Client: Which surface of the target, a DUF4265 domain-containing protein from Actinomycetes, does this 88-residue minibinder cover?

Consultant: A patch of strands, along with a short helix and nearby loops. The structures are computed rather than measured, as is every verdict on whether a substitution helps, harms or preserves binding.

Client: The target sequence is: MTQDAVHPEPVWRERSDFIIGAPLPEPGRSEQLWARRLGEHRFEVCCVPFFLYDVALGDVVTTDAAYDLVEVRVRSGRSVLRAWFGESPLGRAERDAVAADLAAAGGLLEWSSPNLLAVDAADAAVADAVTARLTAREDRGHLVFEVGSRPGGSSG

The starting binder is: MINIYSKYDEKTGKLIINGIIRVKEEEKEQTYEVNGLTLKLYKNEDGEYILDVTTESGETYSVPLLKVEKDDDDDPPIADFQVRQVID

The predicted pose of the binder on its target:
Amino acid sequence: MTQDAVHPEPVWRERSDFIIGAPLPEPGRSEQLWARRLGEHRFEVCCVPFFLYDVALGDVVTTDAAYDLVEVRVRSGRSVLRAWFGESPLGRAERDAVAADLAAAGGLLEWSSPNLLAVDAADAAVADAVTARLTAREDRGHLVFEVGSRPGGSSG
Amino acid sequence: MINIYSKYDEKTGKLIINGIIRVKEEEKEQTYEVNGLTLKLYKNEDGEYILDVTTESGETYSVPLLKVEKDDDDDPPIADFQVRQVID
């Protein structure tokens, strides 16, 4: 039995009223997402996914009968970026400073662990600003980052 | 707000207990009735948050809750609890 990934501090907490599952590519692994119910099996994503690809905050998704995500129905236009600090020389205070800088650029943030930060970018301007900051930090060896979701549904 | 559902998944034969509880946090046991369920929220002896879910058929399931902390401190605080549990 693989433990599910959960969101302890979802960014749209008060907007949310439901929990859905999202199967991950690894067998038996799932991510539990906070969501706002729009219909019996239709939901708005209310957290910034940590591991799931091609799903962003605010996306409208459908689920199967067990409330596992099946399809993104309407894209919000938001992006998800993720920073990994697992091999970083930065201590906690410095990682918090990186997070504060990303928030100042307009990002909404969730920590999965001390080593994994997920960042929502509401539009292209914020996505560009967040990407520039992450790129600069990656170039210095402070983190590595990836795109979890971008408008158009493709990611790295 | 209390949005807890029990759903029998006919495909797998398993019961799913799923949802969010957003209530004022209290030291004593808290009882709710929603969606045909009787819910009892409490801390066990190890300090873990537990939800006892009694269904319309009278069966009771104990499932763990994950407490979500808020940034701001109300007095008394509003706490969110999340659960998604598959029961064999």

Binder K7, on the first strand, rests against target Y67. Is K7R likely to hurt the interaction?

Consultant: Yes, it is predicted to hurt. No reliable binding pose emerges, so the cause is unclear. The charge is unchanged, which hints that arginine's broader tip fits less well.

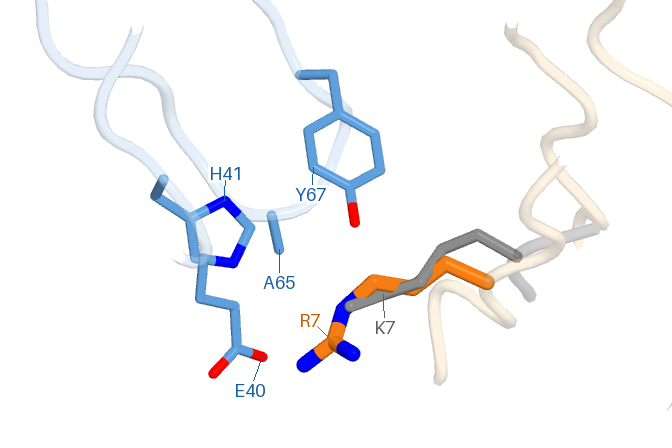
K7R near target E40, H41, A65 and Y67, with the old side chain gray, the new one orange and target residues blue. Each close-up shows one of several predicted models, with close polar atoms joined by dashes; a bond that most other predictions lack is treated as absent in the text.

Client: Binder R22, on the second strand, hydrogen-bonds to the backbone of target R13 and S16, close to R13's positive charge. Is R22D an improvement over the starting design?

Consultant: No, it is predicted to be a large step backward, with no dependable pose. Aspartate complements R13's charge, but it is short and cannot donate hydrogen bonds, so it probably loses that hold on the backbone.

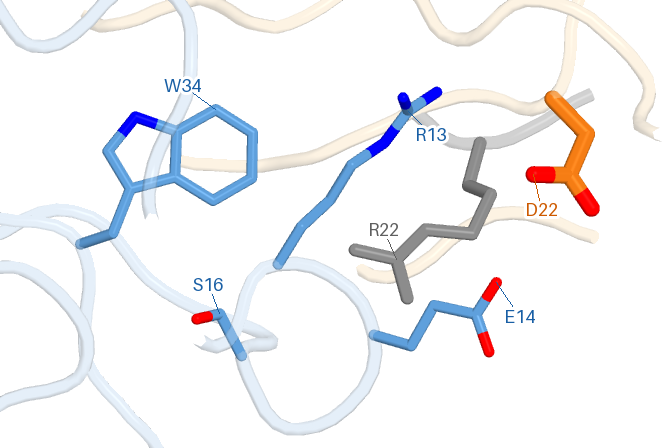
R22D laid onto the earlier pose, with target R13, E14, S16 and W34.

Client: Binder I78, on the eighth strand, only grazes target R13. How would I78F change the interaction?

Consultant: It is expected to weaken it greatly, and the binder's placement becomes uncertain. So marginal a contact doesn't explain that; the ring may disturb the binder's own packing.

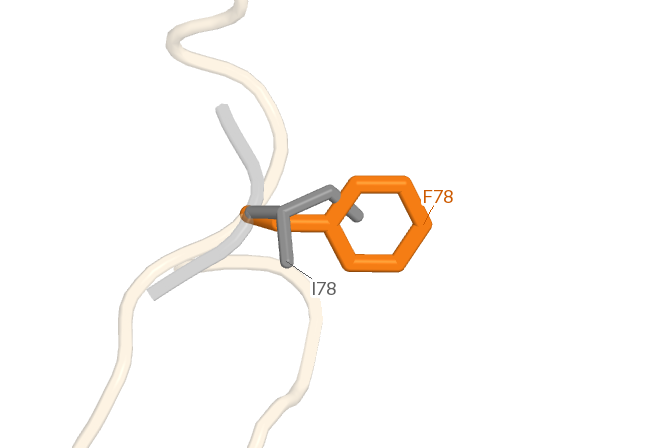
I78F laid onto the earlier pose, with no target residue close enough to draw.

Client: Farther along that strand, binder R84 lies against target I19, G21, Q32 and Y67, hydrogen-bonds to the A66 backbone and forms a salt bridge with D68. With R84T, would the complex be more or less stable?

Consultant: Much less stable, the predictions say, with no trustworthy pose. Threonine is neutral and probably too short to span those partners.

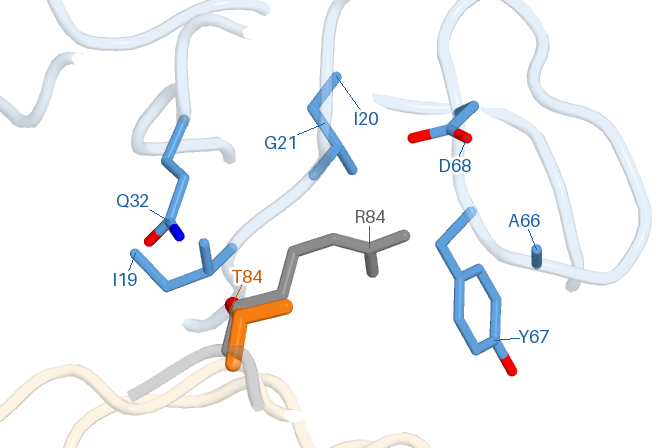
R84T laid onto the earlier pose, with target I19, G21, Q32, A66, Y67 and D68.

Client: Is R84E, replacing that same arginine, going to bind the target worse?

Consultant: Yes, predicted binding is worse, and the pose is unresolved. Glutamate would presumably face target D68 with a like charge, turning attraction into repulsion.

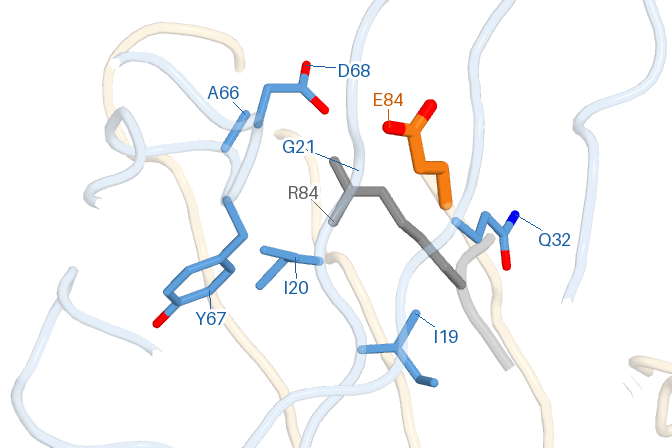
R84E laid onto the earlier pose, with target I19, G21, Q32, A66, Y67 and D68.

Client: And is R84H likely to hurt the interaction there?

Consultant: Yes, badly, according to the predictions, which give no firm pose. Histidine can donate a hydrogen bond, but it is shorter and mostly uncharged, so it probably cannot serve both A66 and D68.

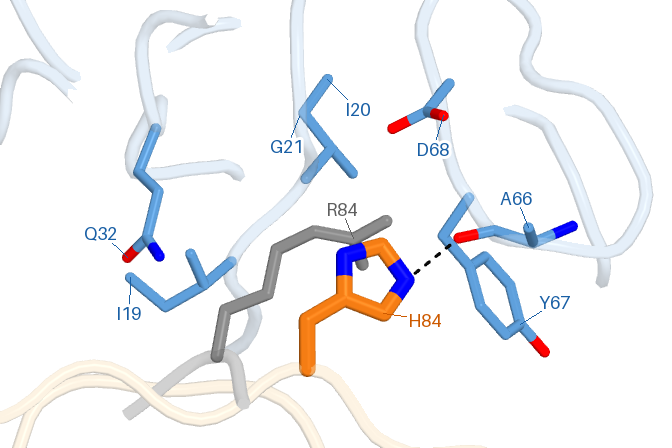
R84H with target I19, G21, Q32, A66, Y67 and D68.

Client: Binder K70, in a loop, leans on target R13 and forms a salt bridge with E14, both in the helix. Is K70R an improvement over the starting design?

Consultant: Yes, a predicted improvement, and it becomes the best design so far. R70 keeps both contacts. Its charge now sits near R13's, while binder R22's no longer does. Arginine's flat, spread-out charge may pair better with E14 while tolerating a neighboring arginine, though the contacts don't settle this.

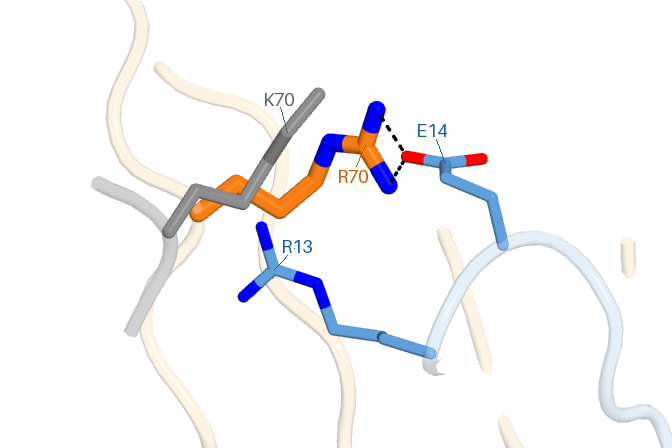
K70R with target R13 and E14.

Client: With K70R in place, binder R84 keeps its partners and adds a backbone hydrogen bond with target Q32. How would R84K change the interaction?

Consultant: It would weaken the modelled interaction. Lysine retains the D68 salt bridge and lies against target I19, I20, G21 and Q32, but loses the Y67 contact and the hydrogen bonds to A66 and Q32. Binder N18 and Q82 also lose contacts. Positive charge alone seems insufficient; arginine's branched tip can engage more partners at once.

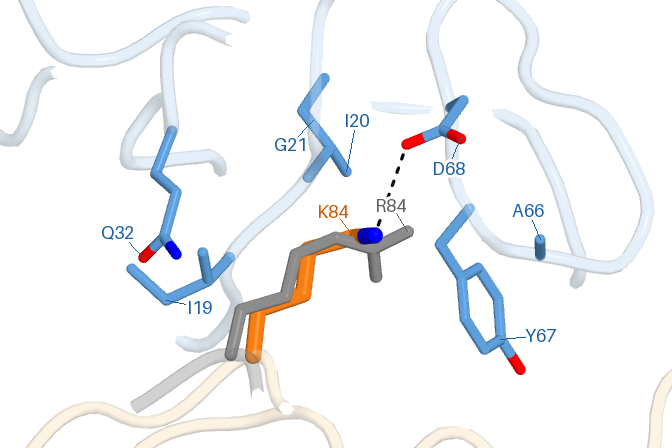
R84K with target I19, I20, G21, Q32, A66, Y67 and D68.

Client: Binder I20, on the second strand, sits against target D17, F18, I19 and W34. If I20L went in, would the complex be more or less stable?

Consultant: Much more stable in the predictions, so I20L joins K70R in the best design so far. Leucine touches the same residues, but its surroundings shift. Binder N3 now meets target F18, binder K11 forms a salt bridge with target D64, and binder N18 packs against Y67 instead of I19. Binder Q82 gives up its H7 hydrogen bond and its packing against W34. Leucine branches farther from the backbone than isoleucine, which may let the surfaces settle together better.

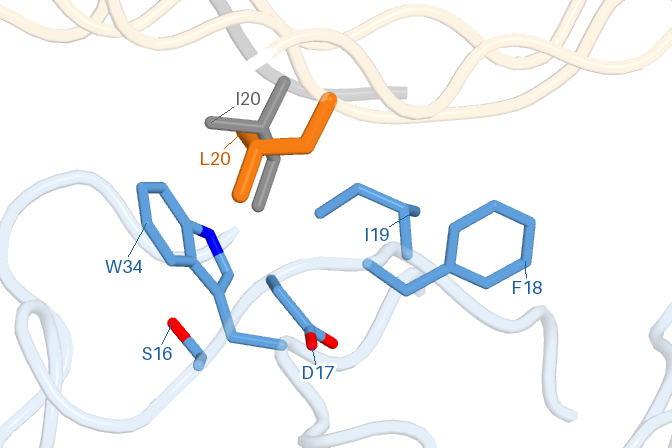
I20L with target S16, D17, F18, I19 and W34.

Client: Binder Q82, on the eighth strand, now touches target I19 and hydrogen-bonds to Q32 and W34. Is Q82L going to bind worse?

Consultant: No, it is predicted to bind better, and is carried forward with I20L+K70R. Leucine gives up the hydrogen bonds and nestles against I19 and W34, while binder L20 loses contact with I19. Covering those two hydrophobic side chains is apparently worth more than the polar bonds.

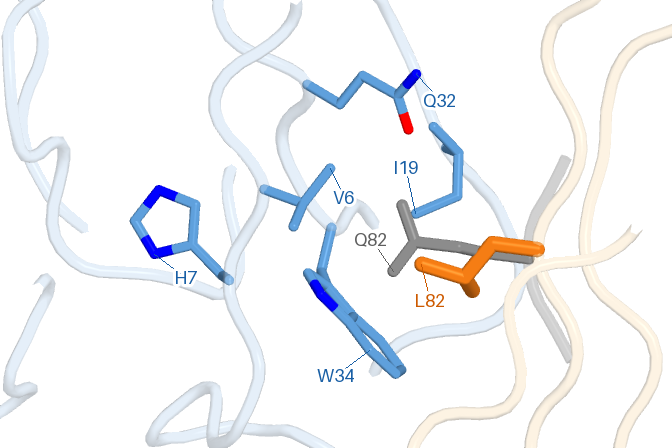
Q82L with target V6, H7, I19, Q32 and W34.

Client: Binder N18, on the second strand, hydrogen-bonds to the backbone of target I19 and touches Y67. Is N18Y likely to hurt the interaction?

Consultant: Yes, the predicted harm is severe, and no credible pose remains. Tyrosine probably cannot reproduce the small amide's backbone bond, and its ring may crowd the interface.

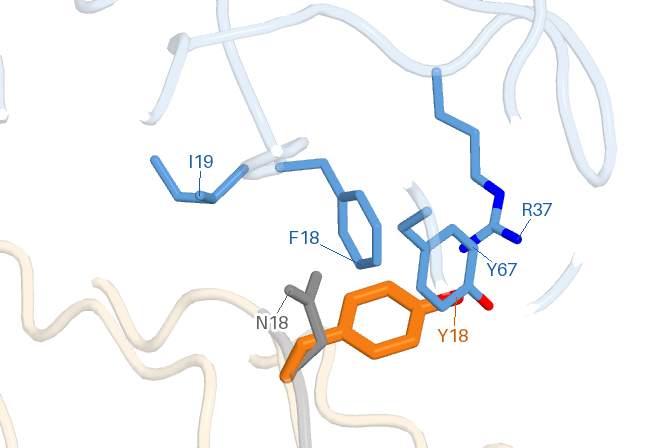
N18Y laid onto the earlier pose, with target F18, I19, R37 and Y67.

Client: Binder R22 still bonds to the backbone of target R13 and S16. Is R22Y an improvement over the best design so far?

Consultant: No, it is a big step backward in predicted binding, with the pose in doubt. Together with R22D, this suggests the site needs a long, flexible side chain that donates several hydrogen bonds.

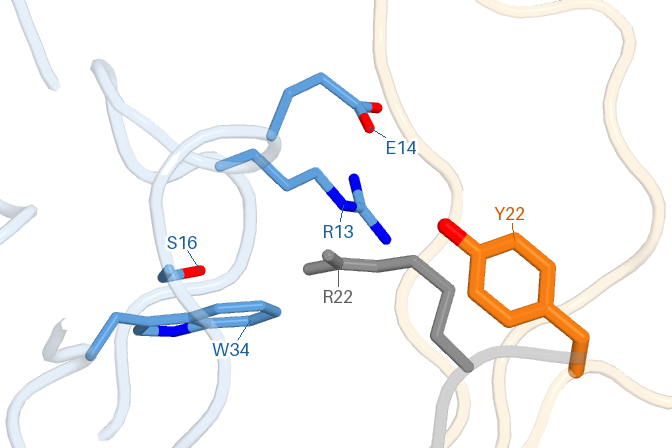
R22Y laid onto the earlier pose, with target R13, E14, S16 and W34.

Client: Binder G19, also on the second strand, just brushes target F18 and I19. How would G19I change the interaction?

Consultant: It is computed to weaken it sharply, leaving no convincing pose. Glycine's few contacts may mislead: having no side chain could be what lets this strand lie close to the target.

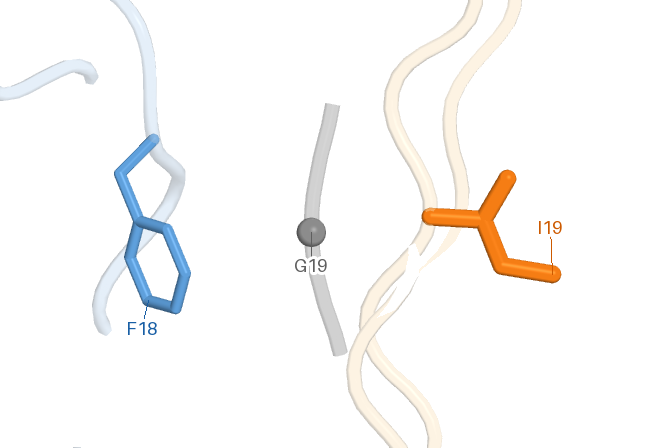
G19I beside target F18.

Client: If G19M replaced that glycine instead, would the complex be more or less stable?

Consultant: Far less stable, by prediction, and the binder cannot be placed reliably. Flexible, unbranched methionine also fares badly, so the likely problem is bulk itself, whether against the target or within the binder.

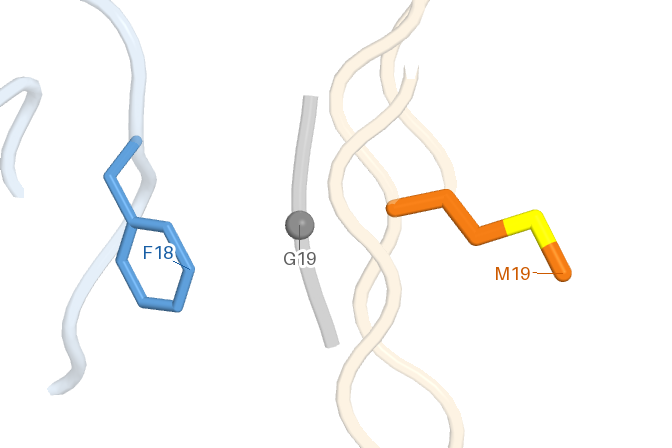
G19M beside target F18.

Client: Binder D80, on the eighth strand, forms a salt bridge with target R13 and touches W34. Is D80E going to bind worse?

Consultant: Yes, it is expected to bind worse. Glutamate keeps both contacts and also presses against R13, but its charge comes close to target E14. The extra carbon seems to carry the acid into range of repulsion.

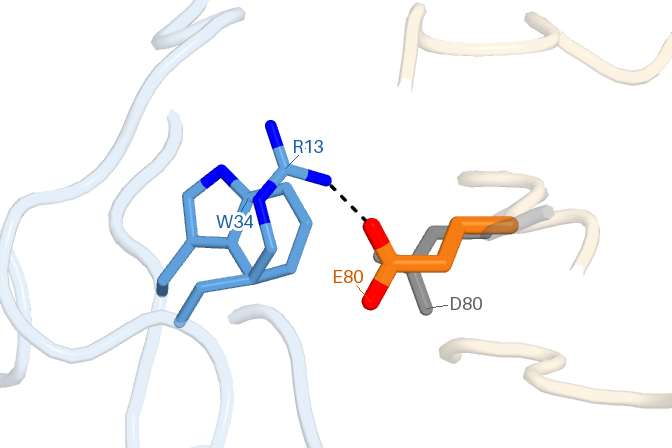
D80E with target R13 and W34.

Client: In the best design so far, binder R84 touches target G21 and Q32, bonds to the A66 backbone and pairs with D68. Is R84E likely to hurt in this background?

Consultant: Yes, the predicted loss is large here, with no settled pose. The gains elsewhere apparently cannot make up for removing arginine and putting an acid near D68.

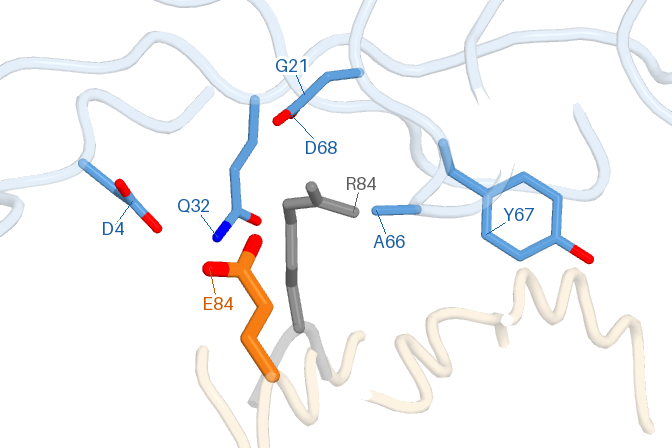
R84E laid onto the earlier pose, with target D4, G21, Q32, A66, Y67 and D68.

Client: Which design comes out best overall?

Consultant: I20L+K70R+Q82L, which has a confidently modelled interface and far better predicted binding than the start. Its sequence is: MINIYSKYDEKTGKLIINGLIRVKEEEKEQTYEVNGLTLKLYKNEDGEYILDVTTESGETYSVPLLKVERDDDDDPPIADFLVRQVID

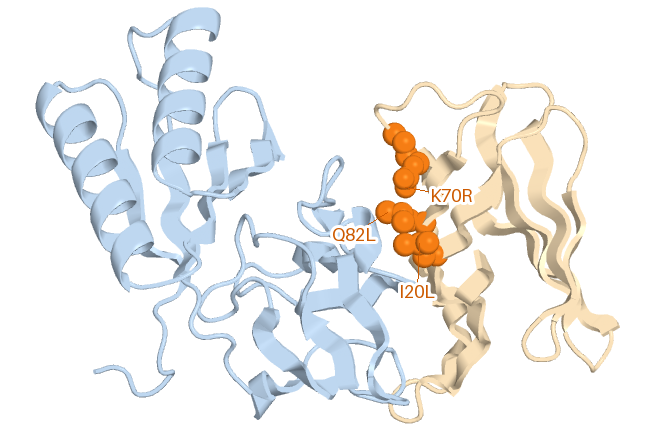
The final complex, with the target pale blue, the binder pale orange and side chains that differ from the start as orange spheres.

Client: So what does this target want from a binder?

Consultant: The predictions favor a hydrophobic center with closely fitted polar contacts around it. Leucines at binder positions 20 and 82 together cover target F18, I19 and W34. Binder N3, N18 and R22 hydrogen-bond to the target's backbone, with a small amide favored at 18 and arginine at 22. At the helix, binder R70 pairs with target E14 and the short D80 with R13. On the other side, binder R84 holds both the A66 backbone and D68, and no replacement tried matches it, even lysine.

They disfavor bulk at binder G19, aromatic rings at 18, 22 and 78, arginine at 7, acids at 22 and 84, and a longer acid at 80. Shape and reach appear to matter as much as charge.